The target is an Ig-like domain-containing protein from Thalassovita.

Target sequence: MDCECTNEENKLNTFLKCLVVGAVAALPTVSQAAKTKAPIEMHCKVKGAEPGDWISPDILVQWTPGSNNAKVYDLVIDHFFGEPIDAKVIRDDKKILSVDWVLRNIREPDGFTVDVFTYNLRFNKRTQKATFNARPNDFLNTFGGRGTCVEVSE

Starting minibinder sequence: MDAIERLEKLAERSGYSDGAVRLVKRIKKTKDKSDIKMMARFLLILIKKSPAPGGREEILELLREIIQ

Modelled complex:
Amino acid sequence: MDCECTNEENKLNTFLKCLVVGAVAALPTVSQAAKTKAPIEMHCKVKGAEPGDWISPDILVQWTPGSNNAKVYDLVIDHFFGEPIDAKVIRDDKKILSVDWVLRNIREPDGFTVDVFTYNLRFNKRTQKATFNARPNDFLNTFGGRGTCVEVSE
Amino acid sequence: MDAIERLEKLAERSGYSDGAVRLVKRIKKTKDKSDIKMMARFLLILIKKSPAPGGREEILELLREIIQ
Repeated sequence: MDCECTNEENKLNTFLKCLVVGAVAALPTVSQAAKTKAPIEMHCKVKGAEPGDWISPDILVQWTPGSNNAKVYDLVIDHFFGEPIDAKVIRDDKKILSVDWVLRNIREPDGFTVDVFTYNLRFNKRTQKATFNARPNDFLNTFGGRGTCVEVSE
Repeated sequence: MDAIERLEKLAERSGYSDGAVRLVKRIKKTKDKSDIKMMARFLLILIKKSPAPGGREEILELLREIIQ
């Protein structure tokens, strides 16, 4: 791992971002802020899901285009954490939004425990169809769900 | 004291489910304004699916106020 190119790579990234965002327009954050200044919030409805399921019937996902960070909230998250949790944007292009989140140190009164419970959303921006997958670490089973997401207008 | 406090009192008085009242109490404890708005949005979605006995429109209006 060499010292070479680190500074040049940083400067090049800065210049490329300015050029792509409209360096002629003066501010890279202006173009990016115009496209990403307000977070988008979606309501996902999962078909056939019930309130006690690991993939909830209603899931809120909030993200800002261009950011790697998102927020997710549903009944499972409320039950274990009491508030929205951070999620990671894995992919956000013209066609697909993919978001991962993790429920850590899950414990139920009946003795059920999971150290890491990984969730993934794959959302098709064109069709508004969504697929959810959830996998508890150290378990062979996975949970799946399909539904739709729409931007919240209210 | 404002909309969140009024929401809690109204939800308890109107006979909403224990789950809905619990969500309001979680909102009251939450400090991050963005998280509060997201949780209020979620509660609004749930209430629209399962109309409460009374005060539904007043609760929806308070939730919209919090979301803004």

All structures and outcomes here are computed predictions, and none has been confirmed by experiment.

## Step 1: M39R, R41K, K48L

For this binder, M39R, R41K and K48L together are predicted to hinder binding severely. All three sit on binder helix 3. In the starting design, Met39 lies against target Tyr73, Glu83 and Pro84, while Arg41 and Lys48 form salt bridges with target Glu41 and Glu154, respectively. The variant cannot be placed reliably on the target, so the damage cannot be traced to one replacement. The starting design remains the incumbent.

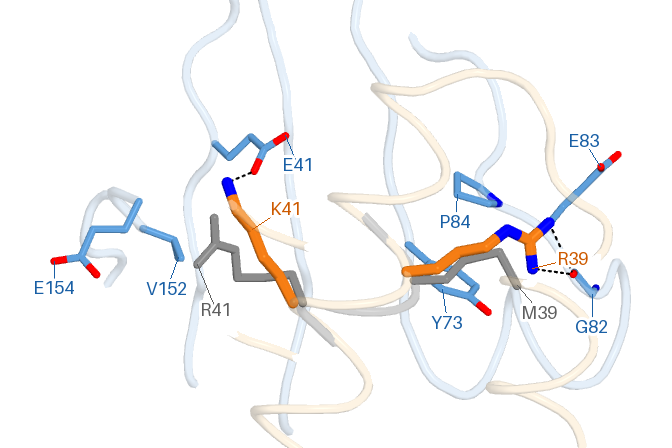
M39R and R41K near target Glu41, Tyr73, Glu83 and Pro84, with old side chains in gray, new ones in orange and target residues in blue. Only one of the repeated predictions is pictured each time, with dashes for its possible hydrogen bonds; the text counts only contacts that most of the models share.

## Step 2: D35F, M39Y, R41H

With D35F, M39Y and R41H, predicted binding deteriorates sharply relative to the incumbent. On helix 3, Phe35 rests against target Lys71, Glu83 and Pro84 but gives up the aspartate's salt bridge to that lysine. Binder Tyr39 keeps the methionine's neighbors and adds a hydrogen bond to the backbone of target Gly82. Binder His41 offers target Glu41 a hydrogen bond in place of a salt bridge. Losing these charge pairs may outweigh the new contacts, though no replacement is tested alone.

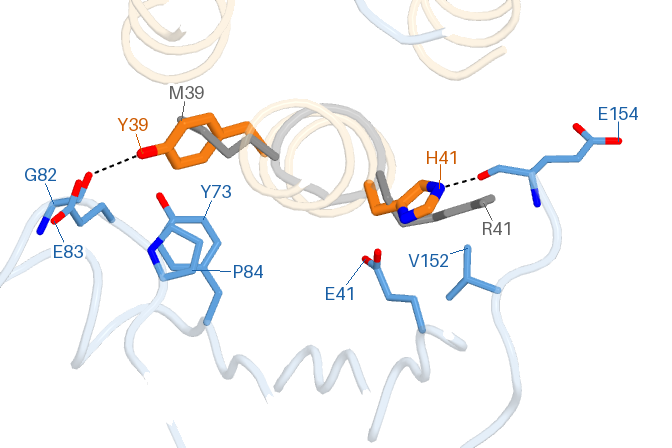
R41H and M39Y near target Glu41, Tyr73 and Gly82, with the old binder laid onto the new pose.

## Step 3: K49R

The replacement K49R roughly matches the incumbent in predicted binding. Either side chain on helix 3 forms a salt bridge with target Asp58, although arginine also approaches the like charge of target Lys45. Keeping the bridge probably explains the tie, and the binder retains Lys49.

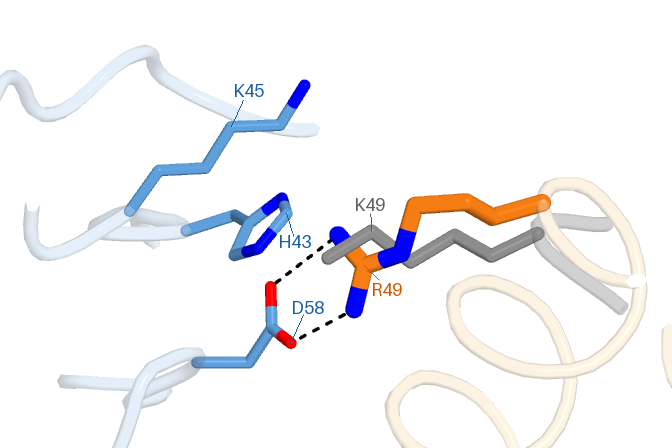
K49R near target His43, Lys45 and Asp58, with the old binder laid onto the new pose.

## Step 4: T30V

The T30V variant is predicted to be an equivalent binder and is not kept. Binder Thr30, in a loop, only grazes target Glu83, and valine does little more with target Gly82 and Glu83. Exchanging a hydroxyl for a methyl seems to matter little at this fringe.

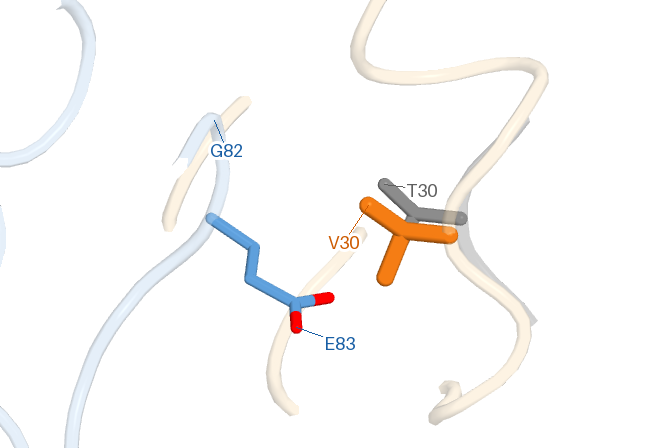
T30V beside target Gly82 and Glu83.

## Step 5: R26H

Against this target, R26H is predicted to be favorable, and the variant becomes the incumbent. On binder helix 2, Arg26 forms a salt bridge with target Asp78. Histidine makes a hydrogen bond instead and still sits against target Asp78 and Gly82. The shorter, less flexible side chain may hold this contact at a lower entropic cost. The gain comes even though binder Arg41 loses its contacts with target Val152 and the Glu154 backbone, and binder Ile45 leaves target Leu60.

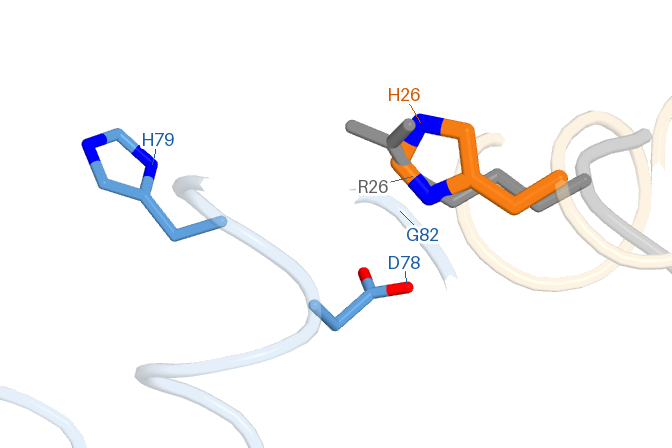
R26H beside target Asp78, His79 and Gly82.

## Step 6: D35V

For this binder, D35V is predicted to be binding-neutral. Binder Asp35 pairs with target Lys71 but also lies near the negative charge of target Glu83. Valine removes both the attraction and the repulsion, which may cancel, and keeps the contact with target Pro84. Binder Ile45 regains target Leu60, while binder Met38 loses target Val61 and Tyr73. The incumbent stands.

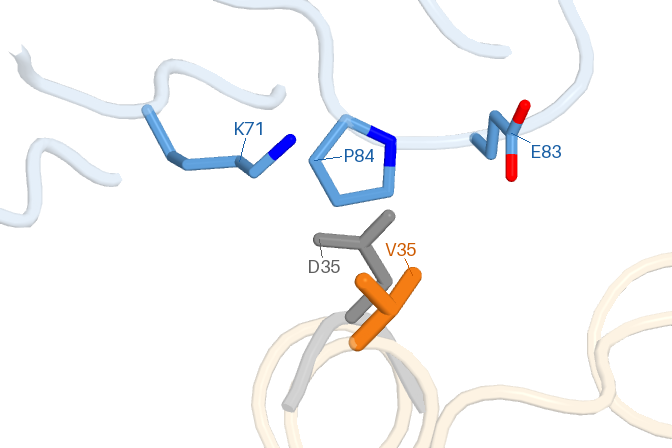
D35V beside target Lys71, Glu83 and Pro84.

## Step 7: L23Y

With L23Y, modelled binding deteriorates relative to the incumbent. Leu23, on binder helix 2, only brushes target Tyr73 and Asp78, whereas tyrosine settles against that aspartate. Binder His26 and Lys49 lose their packing on target Asp78 and Asp58, respectively, although binder Ser34 gains a hydrogen bond to target Gln62. The large ring may crowd the neighboring histidine.

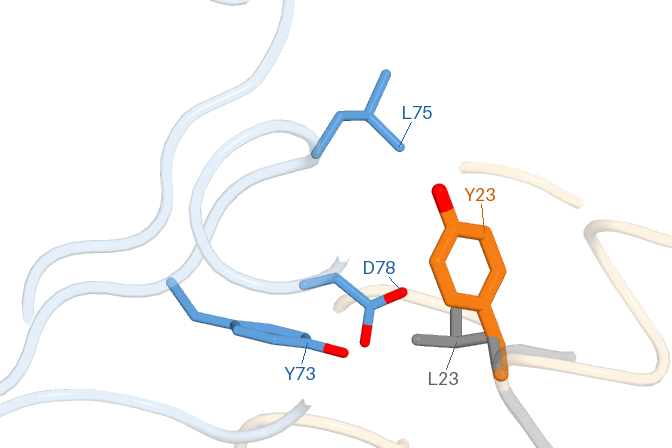
L23Y near target Tyr73, Leu75 and Asp78.

## Step 8: M39D

The replacement M39D falls far below the incumbent in predicted binding. Binder Met39 covers target Tyr73, Glu83 and Pro84, and with aspartate no dependable binding arrangement emerges. A short, charged side chain probably covers the two rings poorly and repels the glutamate. Here a change at position 39 is enough by itself to upset the modelled interface.

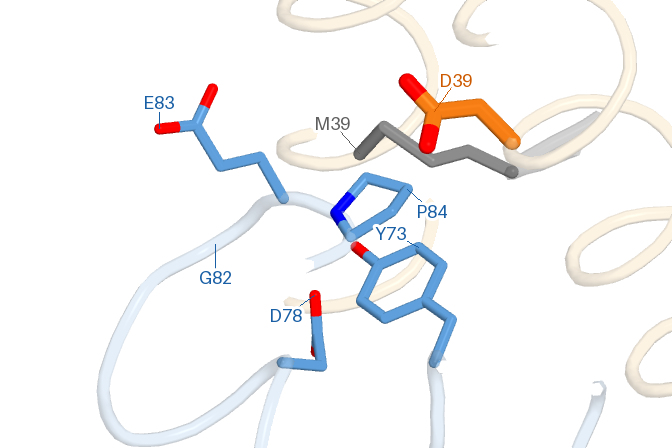
M39D near target Tyr73, Glu83 and Pro84.

## Step 9: R41Y

The R41Y variant is predicted to be an impaired binder. Tyrosine lies against target Glu41 and Val152 but cannot reproduce the arginine's salt bridge with the glutamate. Elsewhere, binder Ser34 bonds to target Gln62, and binder Ile45 takes over from Lys49 in packing against target Asp58. The added contacts apparently do not repay the lost charge pair.

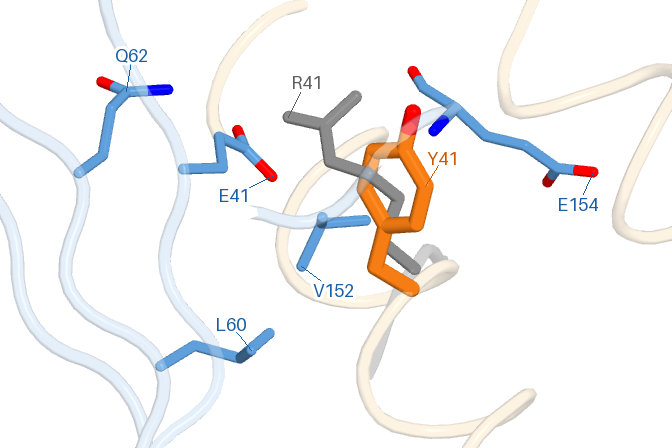
R41Y near target Glu41, Leu60 and Val152.

## Step 10: L23I, D35N, L44R

Against this target, the combination of L23I, D35N and L44R is predicted to be favorable, and all three join R26H in the incumbent. Binder Asn35 hydrogen-bonds to both target Lys71 and Glu83, so a like-charge encounter becomes a polar contact. Binder Ile23 sits more firmly on target Asp78, while Arg44, on helix 3, only skims target Val152, Ser153 and Glu154. Binder Ile45 also gains target Asp58 and Leu60, as binder Lys49 loses its packing on that aspartate.

The asparagine offers an attractive explanation, because an amide can both donate and accept hydrogen bonds, but the gain belongs to the set.

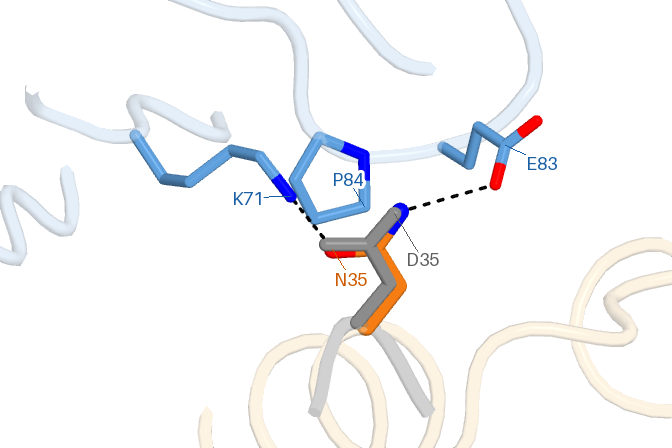
D35N beside target Lys71, Glu83 and Pro84.

## Step 11: R22W, M39H, R41L

For this binder, R22W, M39H and R41L together are expected to hinder binding greatly. Trp22, on helix 2, loses the arginine's faint contact with target Asp78. Binder His39 keeps the methionine's partners and hydrogen-bonds to target Tyr73, while binder Leu41 touches target Glu41 and Val152 without a salt bridge.

The binder shifts, and its Asp32 and Lys37 pair with target Lys71 and Glu41, but its His26 and Met38 lose some packing. The new salt bridges appear not to compensate, and the blame cannot be divided among the replacements.

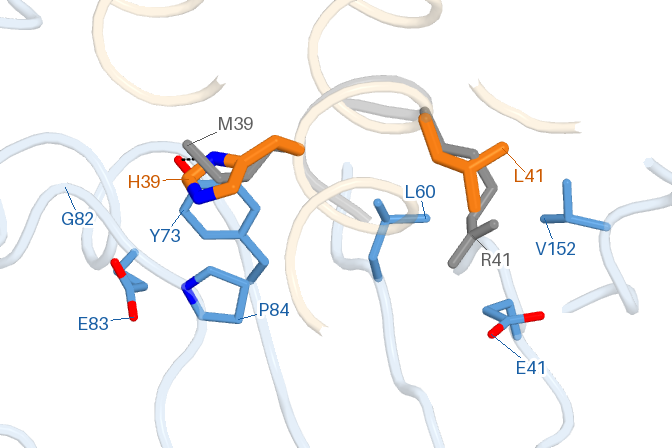
M39H and R41L near target Glu41, Tyr73 and Val152, with the old binder laid onto the new pose.

## Step 12: Q68A

With Q68A, predicted binding is essentially unchanged, and the incumbent stays. This is the binder's last residue, and neither glutamine nor alanine makes lasting contact with the target, which likely explains the tie.

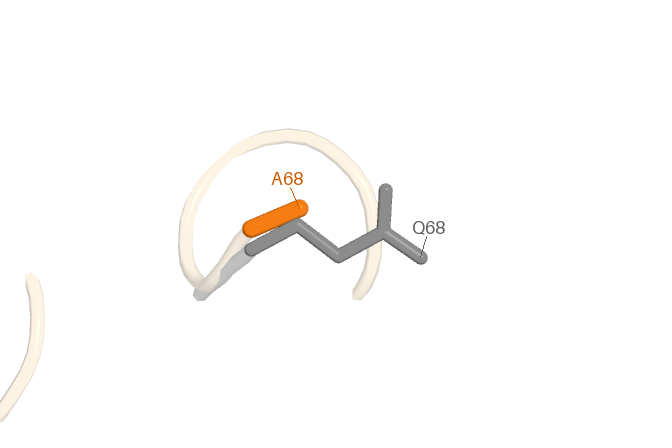
Q68A, with no target residue close enough to be drawn.

## Step 13: R41G

The replacement R41G is predicted to underperform the incumbent. Glycine gives up the salt bridge to target Glu41 and hardly reaches target Leu60, while binder Ile45 loses target Asp58. Glycine may also loosen the helix, but since tyrosine is unfavorable here too, the missing charge pair is the simpler shared explanation.

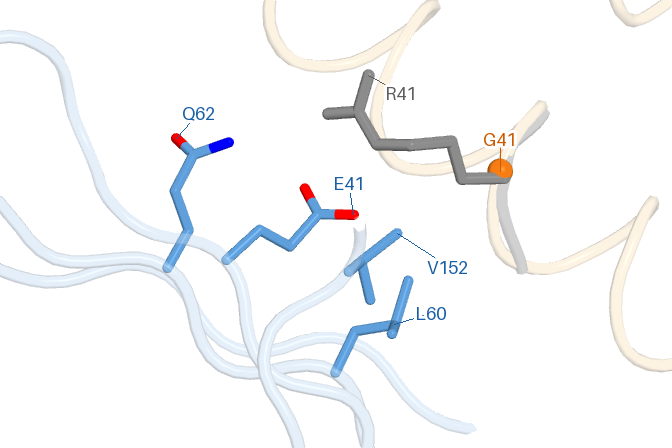
R41G near target Glu41, Leu60, Gln62 and Val152.

## Step 14: L46K

The L46K variant is modelled as an equivalent binder and is not carried forward. Leu46, on binder helix 3, has only glancing contact with target Asp58 and Leu75. Lysine rests against that leucine, perhaps through its hydrocarbon stem, but adds no salt bridge.

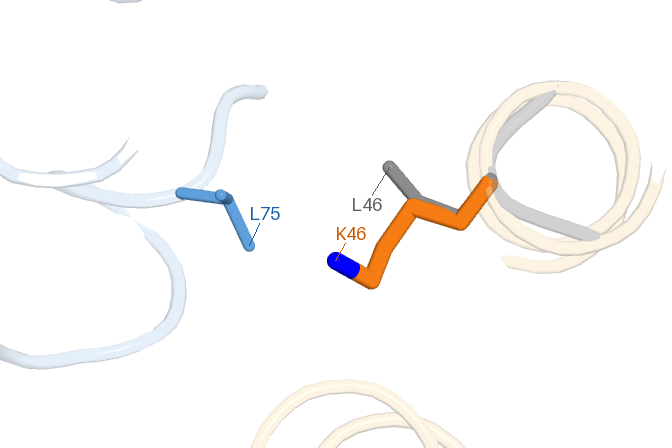
L46K beside target Leu75, with the old binder laid onto the new pose.

## Step 15: R22K

Against this target, R22K has no appreciable predicted effect. Binder Arg22 just reaches target Asp78, and lysine is similarly marginal against target Asp78 and His79. Binder Thr30 gains contact with target Glu83. A peripheral exchange that keeps the charge seems tolerated, and the binder retains Arg22.

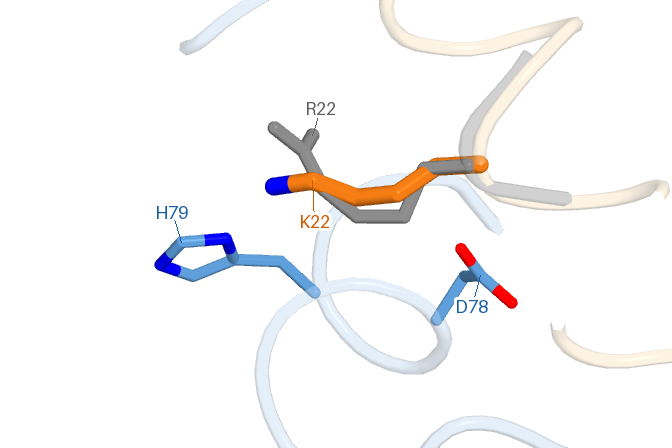
R22K near target Asp78 and His79.

## Step 16: I23M, H26R, R44L

For this binder, I23M, H26R and R44L together are predicted to hinder binding. Binder Met23 still contacts target Asp78, binder Arg26 restores its salt bridge there, and binder Leu44 has no stable partner. Among other adjustments, binder Asp32 pairs with target Lys71, while binder Arg41 and Ile45 lose packing on target Glu41 and Asp58. The result agrees with the preference for histidine in step 5, although the other two replacements may contribute.

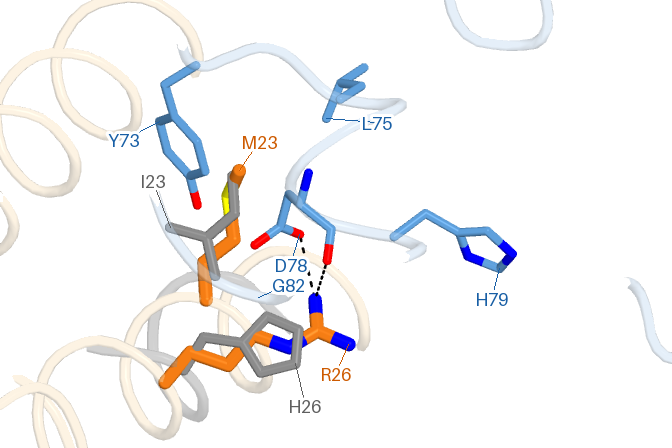
H26R and I23M near target Tyr73, Asp78 and Gly82.

## Step 17: K33E

With K33E, computed binding holds level with the incumbent, which is retained. Although position 33 lies on binder helix 3, neither side chain steadily engages the target, so the charge reversal probably goes unfelt.

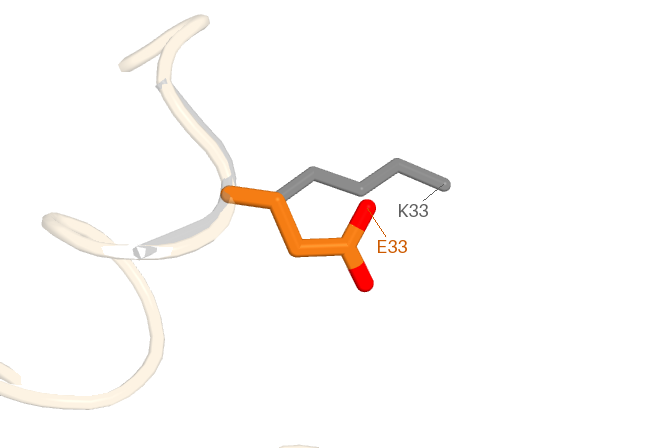
K33E, with no target residue near enough to appear.

## Step 18: M38F

The replacement M38F is predicted to match the incumbent and is not adopted. Binder Met38 spans target Leu60, Val61, Gln62, Lys71, Val72, Tyr73 and Pro84. Phenylalanine keeps these and adds target Glu41, while binder Ile45 loses target Asp58. This patch, formed mostly by strands, seems to accept either large nonpolar side chain.

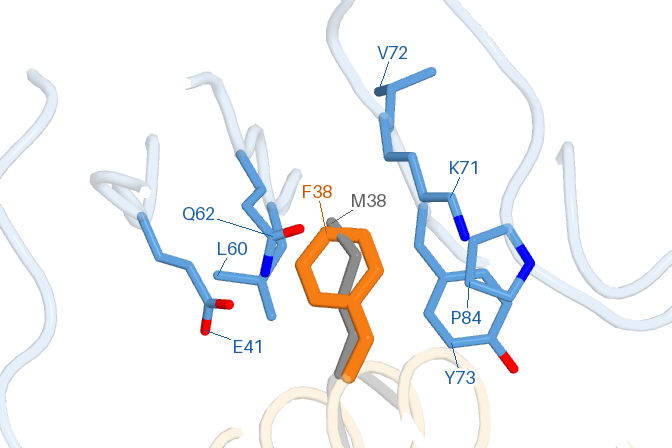
M38F among target Glu41, Leu60, Gln62, Lys71, Tyr73 and Pro84.

## Step 19: K33E, M38F, K48R

The variant with K33E, M38F and K48R is predicted to be an equivalent binder, leaving the incumbent in place. Binder Phe38 covers much the same patch as methionine, adding target Glu41 and dropping Val61, and binder Ile45 again loses target Asp58. Binder positions 33 and 48 have no persistent target contact before or after, which fits the neutral result.

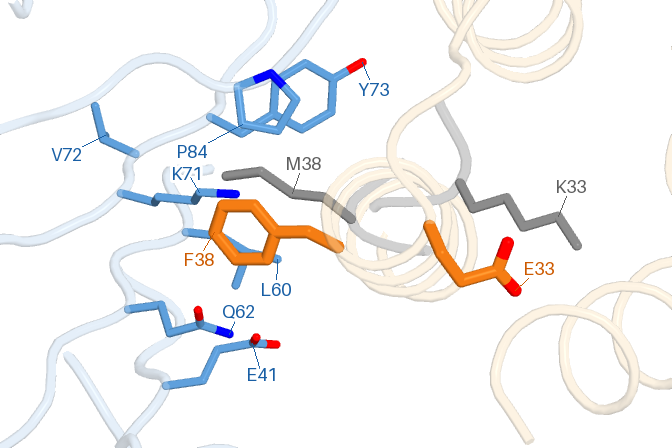
M38F and K33E, shown with target Glu41, Leu60, Lys71, Tyr73 and Pro84.

## The resulting design

The best design is the incumbent from step 10. It carries L23I, R26H, D35N and L44R, and it is predicted to bind far better than the start, with a confidently modelled interface.

Final sequence: MDAIERLEKLAERSGYSDGAVRIVKHIKKTKDKSNIKMMARFLRILIKKSPAPGGREEILELLREIIQ

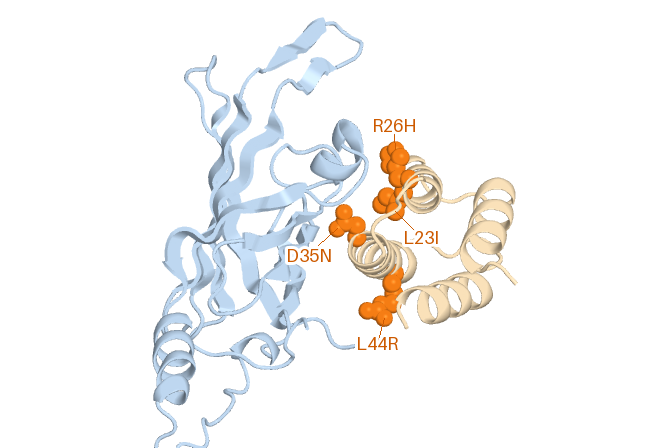
The whole final complex, with the target in pale blue, the binder in pale orange and the side chains that differ from the start as orange spheres.

## What this target wants

The predictions favor a nonpolar face on binder helix 3, laid across the target around Leu60, Tyr73 and Pro84. Binder position 38 takes methionine or phenylalanine. Position 39 does best with methionine: every variant that replaces it fares far worse, though only aspartate is tested alone. Binder Phe42 covers target Asp58, Leu60 and Tyr73 through Leu75, and binder Ile45 meets target His43, Asp58 and Leu60. Neither is varied, so their importance is inferred from contacts.

Around that face, the predictions favor matched polar partners. These are arginine at binder position 41 for target Glu41, lysine or arginine at 49 for target Asp58, and histidine over arginine at 26 for target Asp78. Binder Asn35, linking target Lys71 and Glu83, is favored as part of a set with binder Ile23 and Arg44.

The predictions argue against an acid at binder position 39, tyrosine at 23, and trading the Arg41 salt bridge for uncharged contact. The single replacements tried at binder positions 22, 30, 33, 46 and 68 bring no predicted gain.